Reading mutations in a nanobody against cotton profilin

The starting design is a 117-residue nanobody that sits against profilin, an actin-binding protein from cotton (Gossypium). All structures and binding changes here come from computation, with nothing measured in a lab.

Target: MSWQTYVDEHLMCDIDGTGHHLTAAAIIGHDGSVWAQSSKFPQLKGNETTDIMKDFDQPGHLAPTGLHIEGVKYMVIQGEPGAVIRGKKGPGGITIKKTAQALIFGIYEEPVTPGQCNLVVERLGDYLAEQGL

Starting binder: QVQLAESGGGLVQPGGSLRLSCSASGGTEDILLMGWYRQAPGKQRELVASISMNESGTTNYADSVKGRFTISRDNVEKRVYLEMNNLKPEDTAVYYCNAINEEGFYWGQGTQVTVSS

In silico complex, binder last:
Amino acid sequence: MSWQTYVDEHLMCDIDGTGHHLTAAAIIGHDGSVWAQSSKFPQLKGNETTDIMKDFDQPGHLAPTGLHIEGVKYMVIQGEPGAVIRGKKGPGGITIKKTAQALIFGIYEEPVTPGQCNLVVERLGDYLAEQGL
Amino acid sequence: QVQLAESGGGLVQPGGSLRLSCSASGGTEDILLMGWYRQAPGKQRELVASISMNESGTTNYADSVKGRFTISRDNVEKRVYLEMNNLKPEDTAVYYCNAINEEGFYWGQGTQVTVSS
Repeated sequence: MSWQTYVDEHLMCDIDGTGHHLTAAAIIGHDGSVWAQSSKFPQLKGNETTDIMKDFDQPGHLAPTGLHIEGVKYMVIQGEPGAVIRGKKGPGGITIKKTAQALIFGIYEEPVTPGQCNLVVERLGDYLAEQGL
Repeated sequence: QVQLAESGGGLVQPGGSLRLSCSASGGTEDILLMGWYRQAPGKQRELVASISMNESGTTNYADSVKGRFTISRDNVEKRVYLEMNNLKPEDTAVYYCNAINEEGFYWGQGTQVTVSS
């Protein structure tokens, strides 16, 4: 199964029969290399990837300055230290799940809820972790 | 279809050293990352070390092996090596080579490493 299939069929899918979808999604290596992404996914800057990885290593790193995605600022909200970063921007937000080899991104806007985005992103992350990734 | 061939496993005494080797073949797809995982009996497969196959050559190590193990690569030959020093009985496991490309992820057959007096 290709990484693009994971993005298209497991991240950008209809969320639990609601008829709603994430706005954008991607699977990105810890070094910032894009393994796959949806057509609208922002292009991360090098410092943005580095800051995300630093926050996973040192929880709280992003809180003072915010999470930036192609220059767009998200307010960092309660995540899971070392495992999940969550951000909020107006009626939307972002979930980033870290696995041993990858970062899984989901970006949402209303009517998708933060919980729905978390579910979709973290479900794939847990599955990949079970495969050893 | 990436195919991975491991070698270099064996029996060694505590404090000894081994060098594992893995070669990738097949396809023309670009490999993004290669690495080593291990699985001890009754435990889950765990990442030991990985190295980016792009220009950066970025490495990653499990905490349990930092300072003792070194991953390196030959990007021309599409080979990776794991130099394991100061081996301990808890390093006993089957070691698997891993590769990631745009089409997915691949595992080698595994090579047994046994650390015993």

Residues are numbered sequentially along each chain, not by an antibody scheme, and every mutation is in the binder. Its CDR3 rests on target Trp3, Trp35, Gln101, Gln131 and Leu133, while CDR1 meets Trp35 and CDR2 hydrogen-bonds to Asp31. From the framework, Leu47 lies against target Ala100 and Gln101, and Tyr37 hydrogen-bonds to Gln101 and the Gly132 backbone.

Q: In CDR3, Phe105 rests against target Trp3, Gln131 and Leu133. Is p.Phe105Pro predicted to bind more tightly or more loosely?

A: More tightly, and it becomes the running best. Proline keeps the Trp3 and Leu133 contacts, binder Leu33 now reaches target Gln101, and binder Glu102 gains a backbone hydrogen bond with Trp3. The rigid ring may settle the loop.

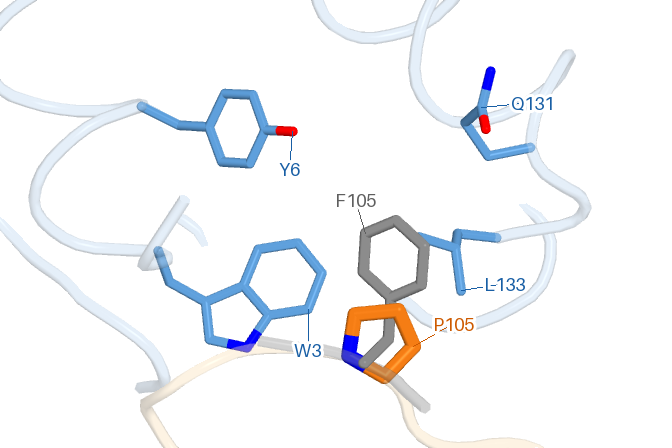
p.Phe105Pro beside target Trp3, Tyr6, Gln131 and Leu133, with the old side chain gray, the new one orange and the target blue. Here and below, any dashes link polar atoms that lie close in one sampled model; a bond that most other predictions lack is treated as absent in the text.

Q: Ile100 contacts target Trp3, Trp35 and Gln101, Glu102 bonds to Trp3's backbone, and Pro105 meets Trp3 and Leu133. Assume p.Ile100Ser, p.Glu102Ile and p.Pro105Gly are introduced. Is binding predicted to drop?

A: Yes, sharply, and the binder cannot be placed reliably. Lost nonpolar surface and a looser loop are plausible causes, but the mutations cannot be separated.

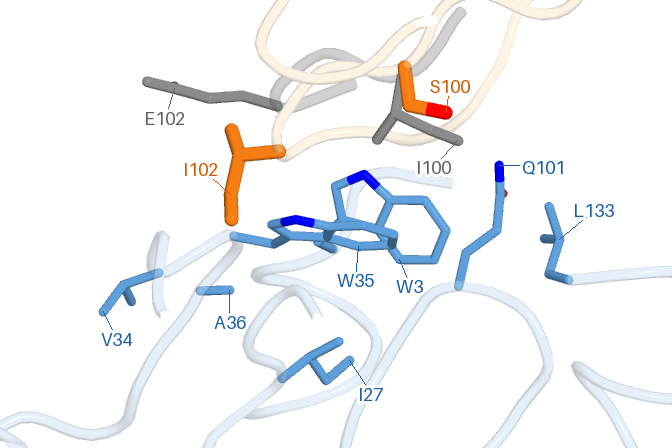
p.Ile100Ser and p.Glu102Ile, overlaid on the earlier pose, near target Trp3, Trp35 and Gln101.

Q: Leu32 contacts target Trp35, Leu33 contacts Gln101, and Ser56 grazes Asp31. After p.Leu32Val, p.Leu33Tyr and p.Ser56Gly, does predicted binding go down?

A: Yes, a long way, leaving no trustworthy pose. Reshaping both CDR1 leucines may spoil their fit.

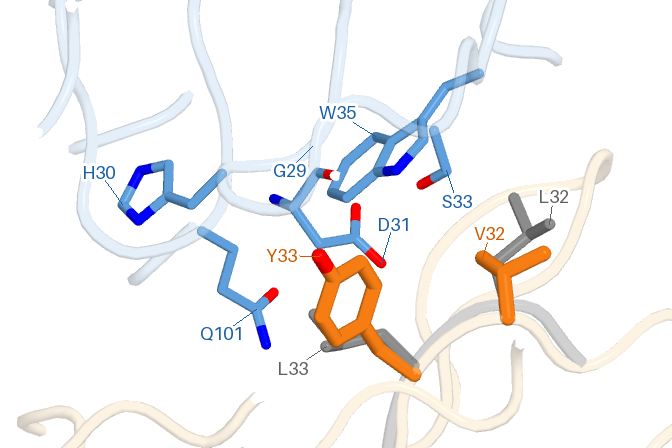
p.Leu33Tyr and p.Leu32Val, overlaid on the earlier pose, near target Asp31, Trp35 and Gln101.

Q: In CDR2, Ser52 hydrogen-bonds to target Asp31. Does p.Ser52Gln weaken or strengthen predicted binding?

A: It weakens it greatly. Glutamine still touches Asp31 but loses the bond, probably because it overshoots a spot that serine's short hydroxyl reaches well.

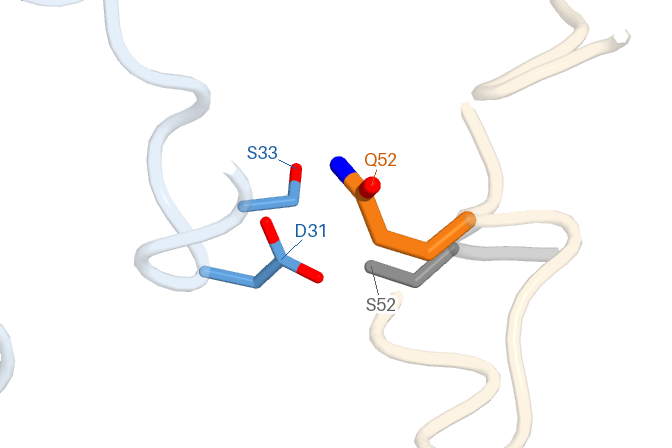
p.Ser52Gln beside target Asp31 and Ser33.

Q: Asn54 also hydrogen-bonds to target Asp31. Does p.Asn54Arg improve predicted binding?

A: No, it is roughly neutral and is not kept. Arginine only brushes Asp31 and Ser33, forming no salt bridge, and binder Ile100 loses contact with target Gln101. Asn54's bond seems more dispensable than Ser52's.

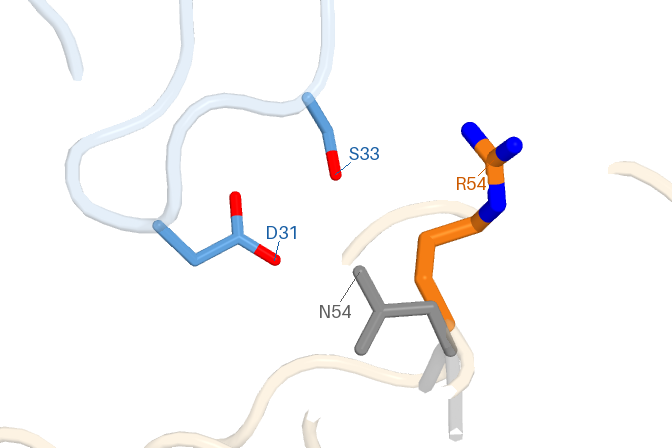
p.Asn54Arg beside target Asp31 and Ser33.

Q: In CDR3, Gly104 lightly touches target Trp3. What happens to predicted binding with p.Gly104Asn?

A: It gets much weaker. Asparagine grazes target Met1 and Trp3, which explains little. Perhaps the loop needs a backbone shape that glycine adopts most easily.

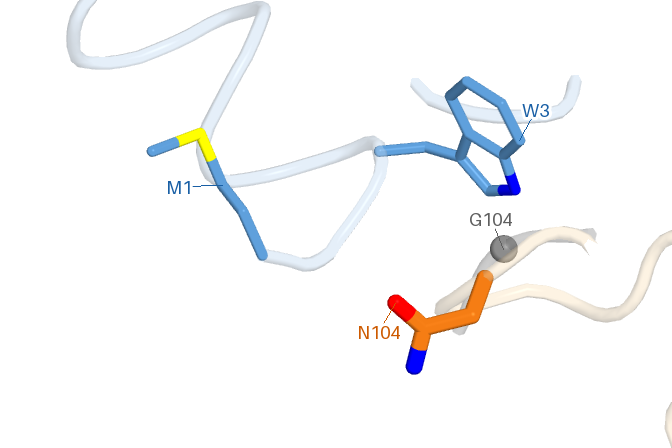
p.Gly104Asn beside target Met1 and Trp3.

Q: Ser56 grazes target Asp31. Is p.Ser56Asn expected to bind more tightly or more loosely than the running best?

A: Neither; it does about as well and is set aside. Asparagine makes no lasting target contact, suggesting that serine's light touch adds little.

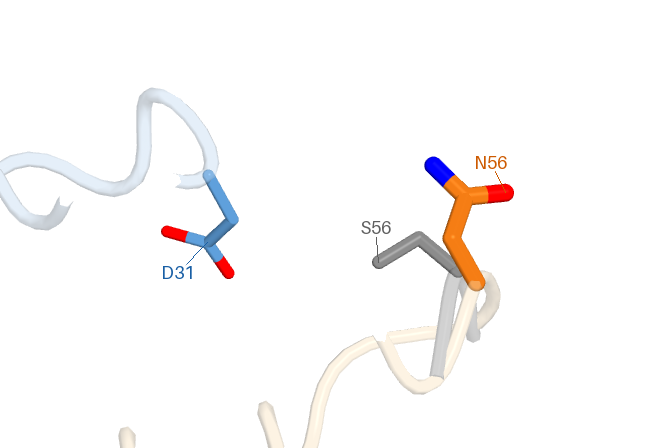
p.Ser56Asn beside target Asp31.

Q: Ser52 bonds to target Asp31, Ser56 grazes it, and Ile100 meets Trp3, Trp35 and Gln101. Assume p.Ser52Ile, p.Ser56Gly and p.Ile100Arg are made. Is binding predicted to drop?

A: Yes, steeply, with no dependable pose. The design removes a useful hydroxyl and puts a charge into a largely nonpolar patch, and either could be responsible.

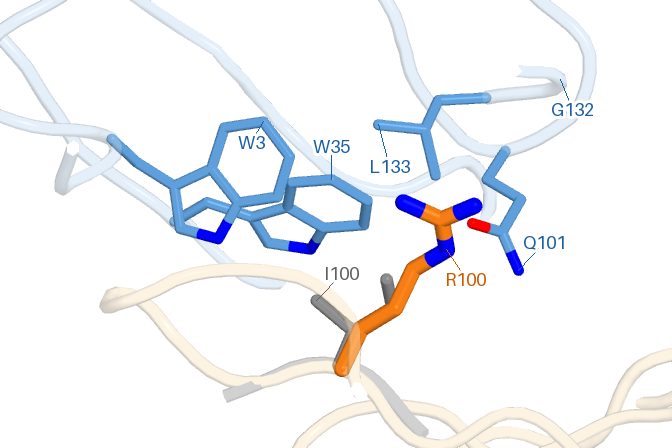
p.Ile100Arg, overlaid on the earlier pose, near target Trp3, Trp35, Gln101 and Leu133.

Q: Pro105 lies against target Trp3 and Leu133. After p.Pro105Leu, does predicted binding go down?

A: Yes. Leucine only skims Trp3, Gln131 and Leu133. Binder Tyr37 loses its hydrogen bond to Gln101, although Ser50 gains one there, Ser56 bonds to Asp31 and Trp107 meets Gly132. Since proline beats both leucine and phenylalanine, shape probably matters more than bulk.

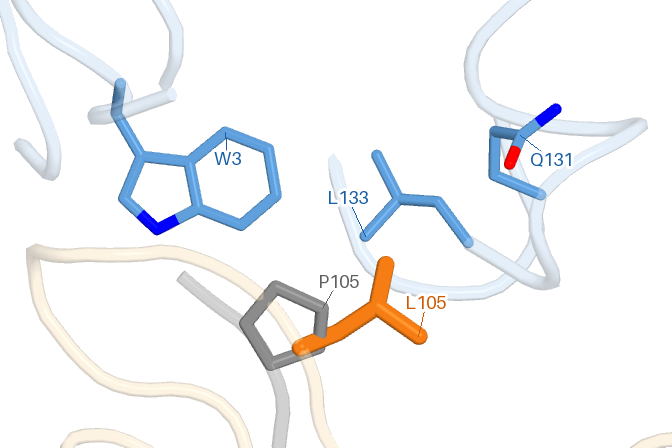
p.Pro105Leu beside target Trp3, Gln131 and Leu133.

Q: Leu32, Leu33 and Ser52 contact target Trp35, Gln101 and Asp31 respectively. Do p.Leu32Gly, p.Leu33Phe and p.Ser52Ala together weaken or strengthen predicted binding?

A: They weaken it severely, and the pose becomes uncertain. Glycine offers Trp35 no side chain and alanine offers Asp31 no hydroxyl, though neither is tested alone.

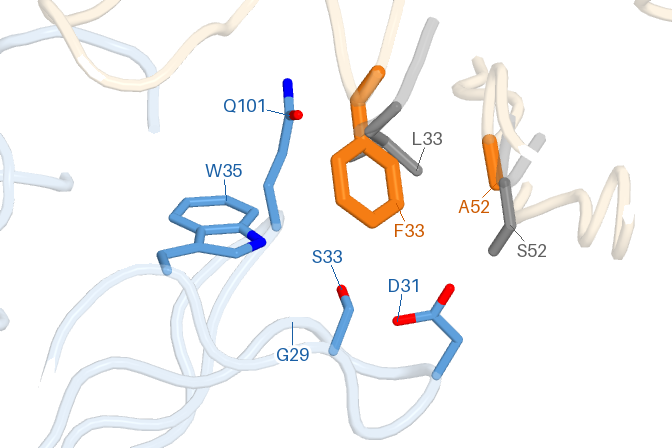
p.Leu33Phe and p.Ser52Ala near target Asp31, Trp35 and Gln101.

Q: Leu32 leans on target Trp35. Does p.Leu32Pro improve predicted binding?

A: No, it makes it far worse, with no reliable placement. Proline restricts the backbone and lacks an amide hydrogen, so it may distort CDR1.

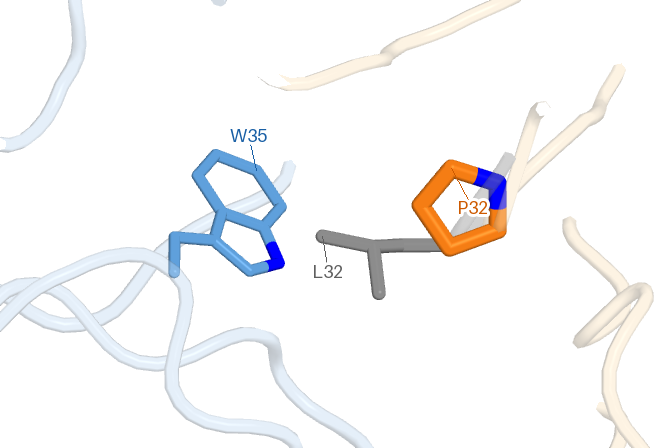
p.Leu32Pro beside target Trp35.

Q: Glu102 shares a backbone hydrogen bond with target Trp3. What happens to predicted binding with p.Glu102Arg?

A: It improves, and this design becomes the running best. Arginine lightly touches target Ser2, Trp3, Val34 and Trp35, without the backbone bond. These contacts do not explain the gain; reversing the charge might suit the rather acidic target.

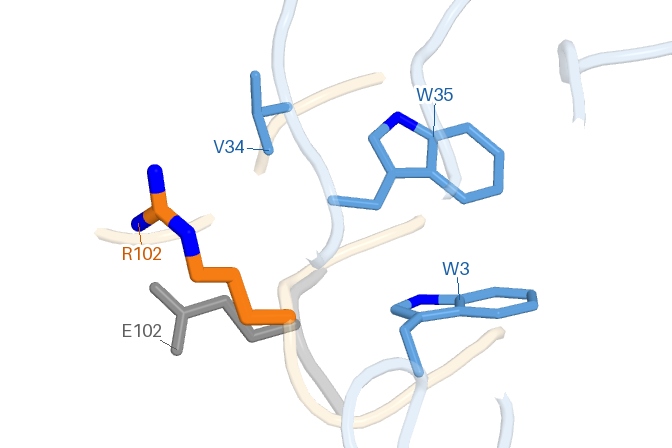
p.Glu102Arg beside target Trp3, Val34 and Trp35.

Q: Leu33 rests on target Gln101. Is p.Leu33Gly predicted to bind more tightly or more loosely?

A: Much more loosely. Glycine keeps no steady hold on the target, so the leucine probably fills useful space and may also brace CDR1.

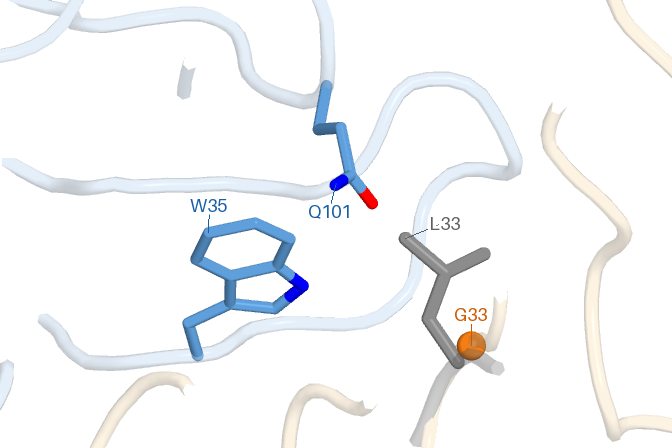
p.Leu33Gly beside target Trp35 and Gln101.

Q: Binder Asn101 hydrogen-bonds through its backbone to target Trp3. Assume p.Asn101Asp is introduced. Is binding predicted to drop?

A: No, it stays level, and the running best stands. Aspartate keeps the bond, as one would expect of a backbone contact.

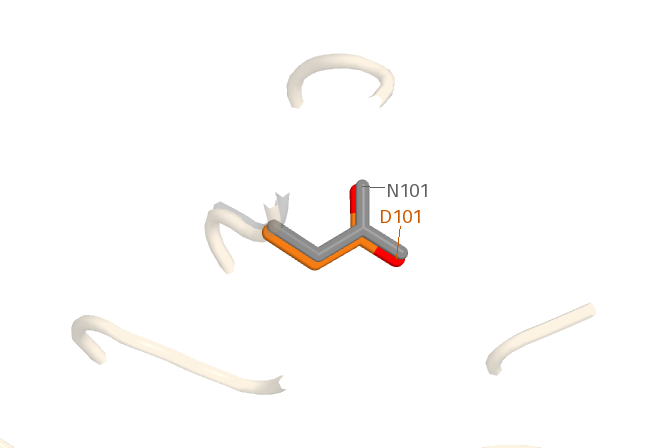
p.Asn101Asp, with no target residue close enough to draw.

Q: Leu33 contacts target Gln101, Ser52 bonds to Asp31, and Glu103 brushes Met1, Ser2 and Trp3. After p.Leu33Phe, p.Ser52Asn and p.Glu103Ser, does predicted binding go down?

A: Yes, heavily, and no clear pose emerges. Larger side chains at 33 and 52 may crowd the interface, but the cause is not isolated.

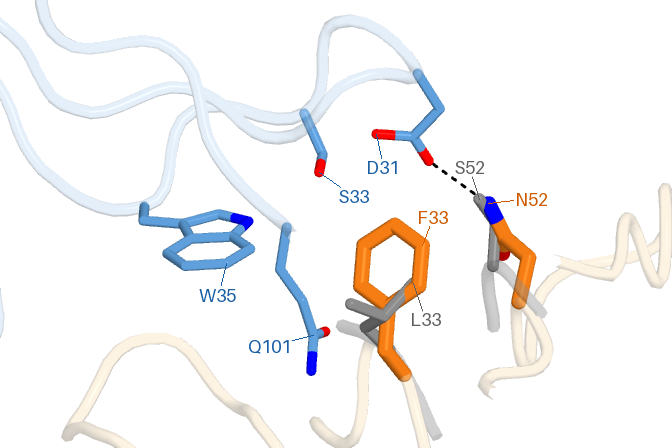
p.Leu33Phe and p.Ser52Asn near target Asp31, Trp35 and Gln101.

Q: Binder Thr28 and Met53 have no steady target contact, and Thr58 grazes target Asp31. Do p.Thr28Ser, p.Met53Arg and p.Thr58Tyr weaken or strengthen predicted binding?

A: They strengthen it, and all three join the running best. Tyr58 lies against target His30 and Asp31, while Ser28 and Arg53 find no lasting partner. The broad aromatic ring is a plausible contributor, though it is not tested alone.

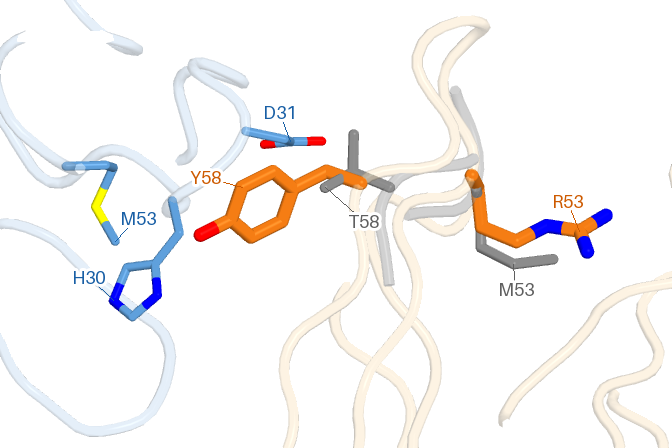
p.Thr58Tyr and p.Met53Arg with target His30, Asp31 and Met53.

Q: Leu32 contacts target Trp35, Leu33 contacts Gln101, and Asn101's backbone bonds to Trp3. Do p.Leu32Asn, p.Leu33Val and p.Asn101Asp improve predicted binding?

A: No, they make it worse. Asn32 still meets Trp35 and Asp101 keeps its bond, but Val33 only skims Trp35 and Gln101. Binder Asn54 settles against Asp31, Asn60 bonds to His30 and Arg102 bonds to Trp3's backbone, yet these do not compensate. Since p.Asn101Asp alone was neutral, the CDR1 pair is the likelier cause.

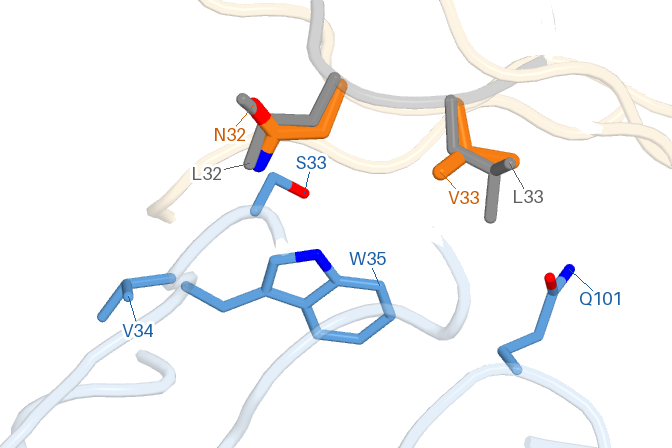
p.Leu32Asn and p.Leu33Val beside target Ser33, Val34, Trp35 and Gln101.

Q: Leu32 and Leu33 contact target Trp35 and Gln101, and Gly104 grazes Trp3. What happens to predicted binding with p.Leu32Arg, p.Leu33Tyr and p.Gly104Ile?

A: It gets far weaker, with no credible pose. All three add bulk at positions that already look sensitive, so any could be at fault.

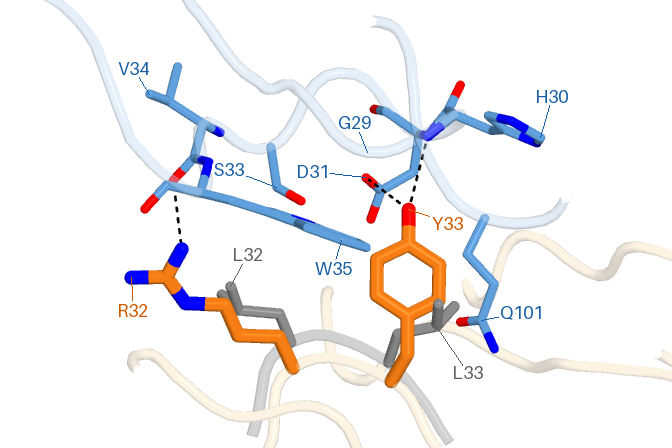
p.Leu33Tyr and p.Leu32Arg near target Asp31, Trp35 and Gln101.

The best design overall carries p.Thr28Ser, p.Met53Arg, p.Thr58Tyr, p.Glu102Arg and p.Phe105Pro. It is predicted to bind far better than the start, with a confidently modelled interface.

Final binder: QVQLAESGGGLVQPGGSLRLSCSASGGSEDILLMGWYRQAPGKQRELVASISRNESGYTNYADSVKGRFTISRDNVEKRVYLEMNNLKPEDTAVYYCNAINREGPYWGQGTQVTVSS

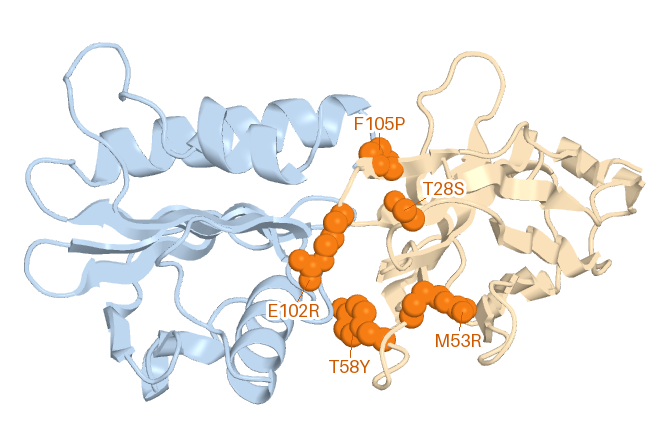
The final complex, with the target pale blue, the binder pale orange and the changed side chains as orange spheres.

Against this target, the predictions favor nonpolar cover for Trp3, Trp35 and Leu133, supplied by binder Leu32, Ile100, Pro105 and Trp107. Target Gln101 is met by binder Leu33 and by hydrogen bonds from Tyr37 and Asn98. At target Asp31, they favor a short hydroxyl at binder position 52, with Tyr58 alongside as part of a successful combination. Arginine is preferred to glutamate at 102, while 54, 56 and 101 each tolerate the single mutation tried.

The predictions argue against replacing either CDR1 leucine, lengthening Ser52, giving Gly104 a side chain or trading Pro105 for a larger hydrophobic residue. Polar replacements for Ile100 also look risky, though they appear only in combinations.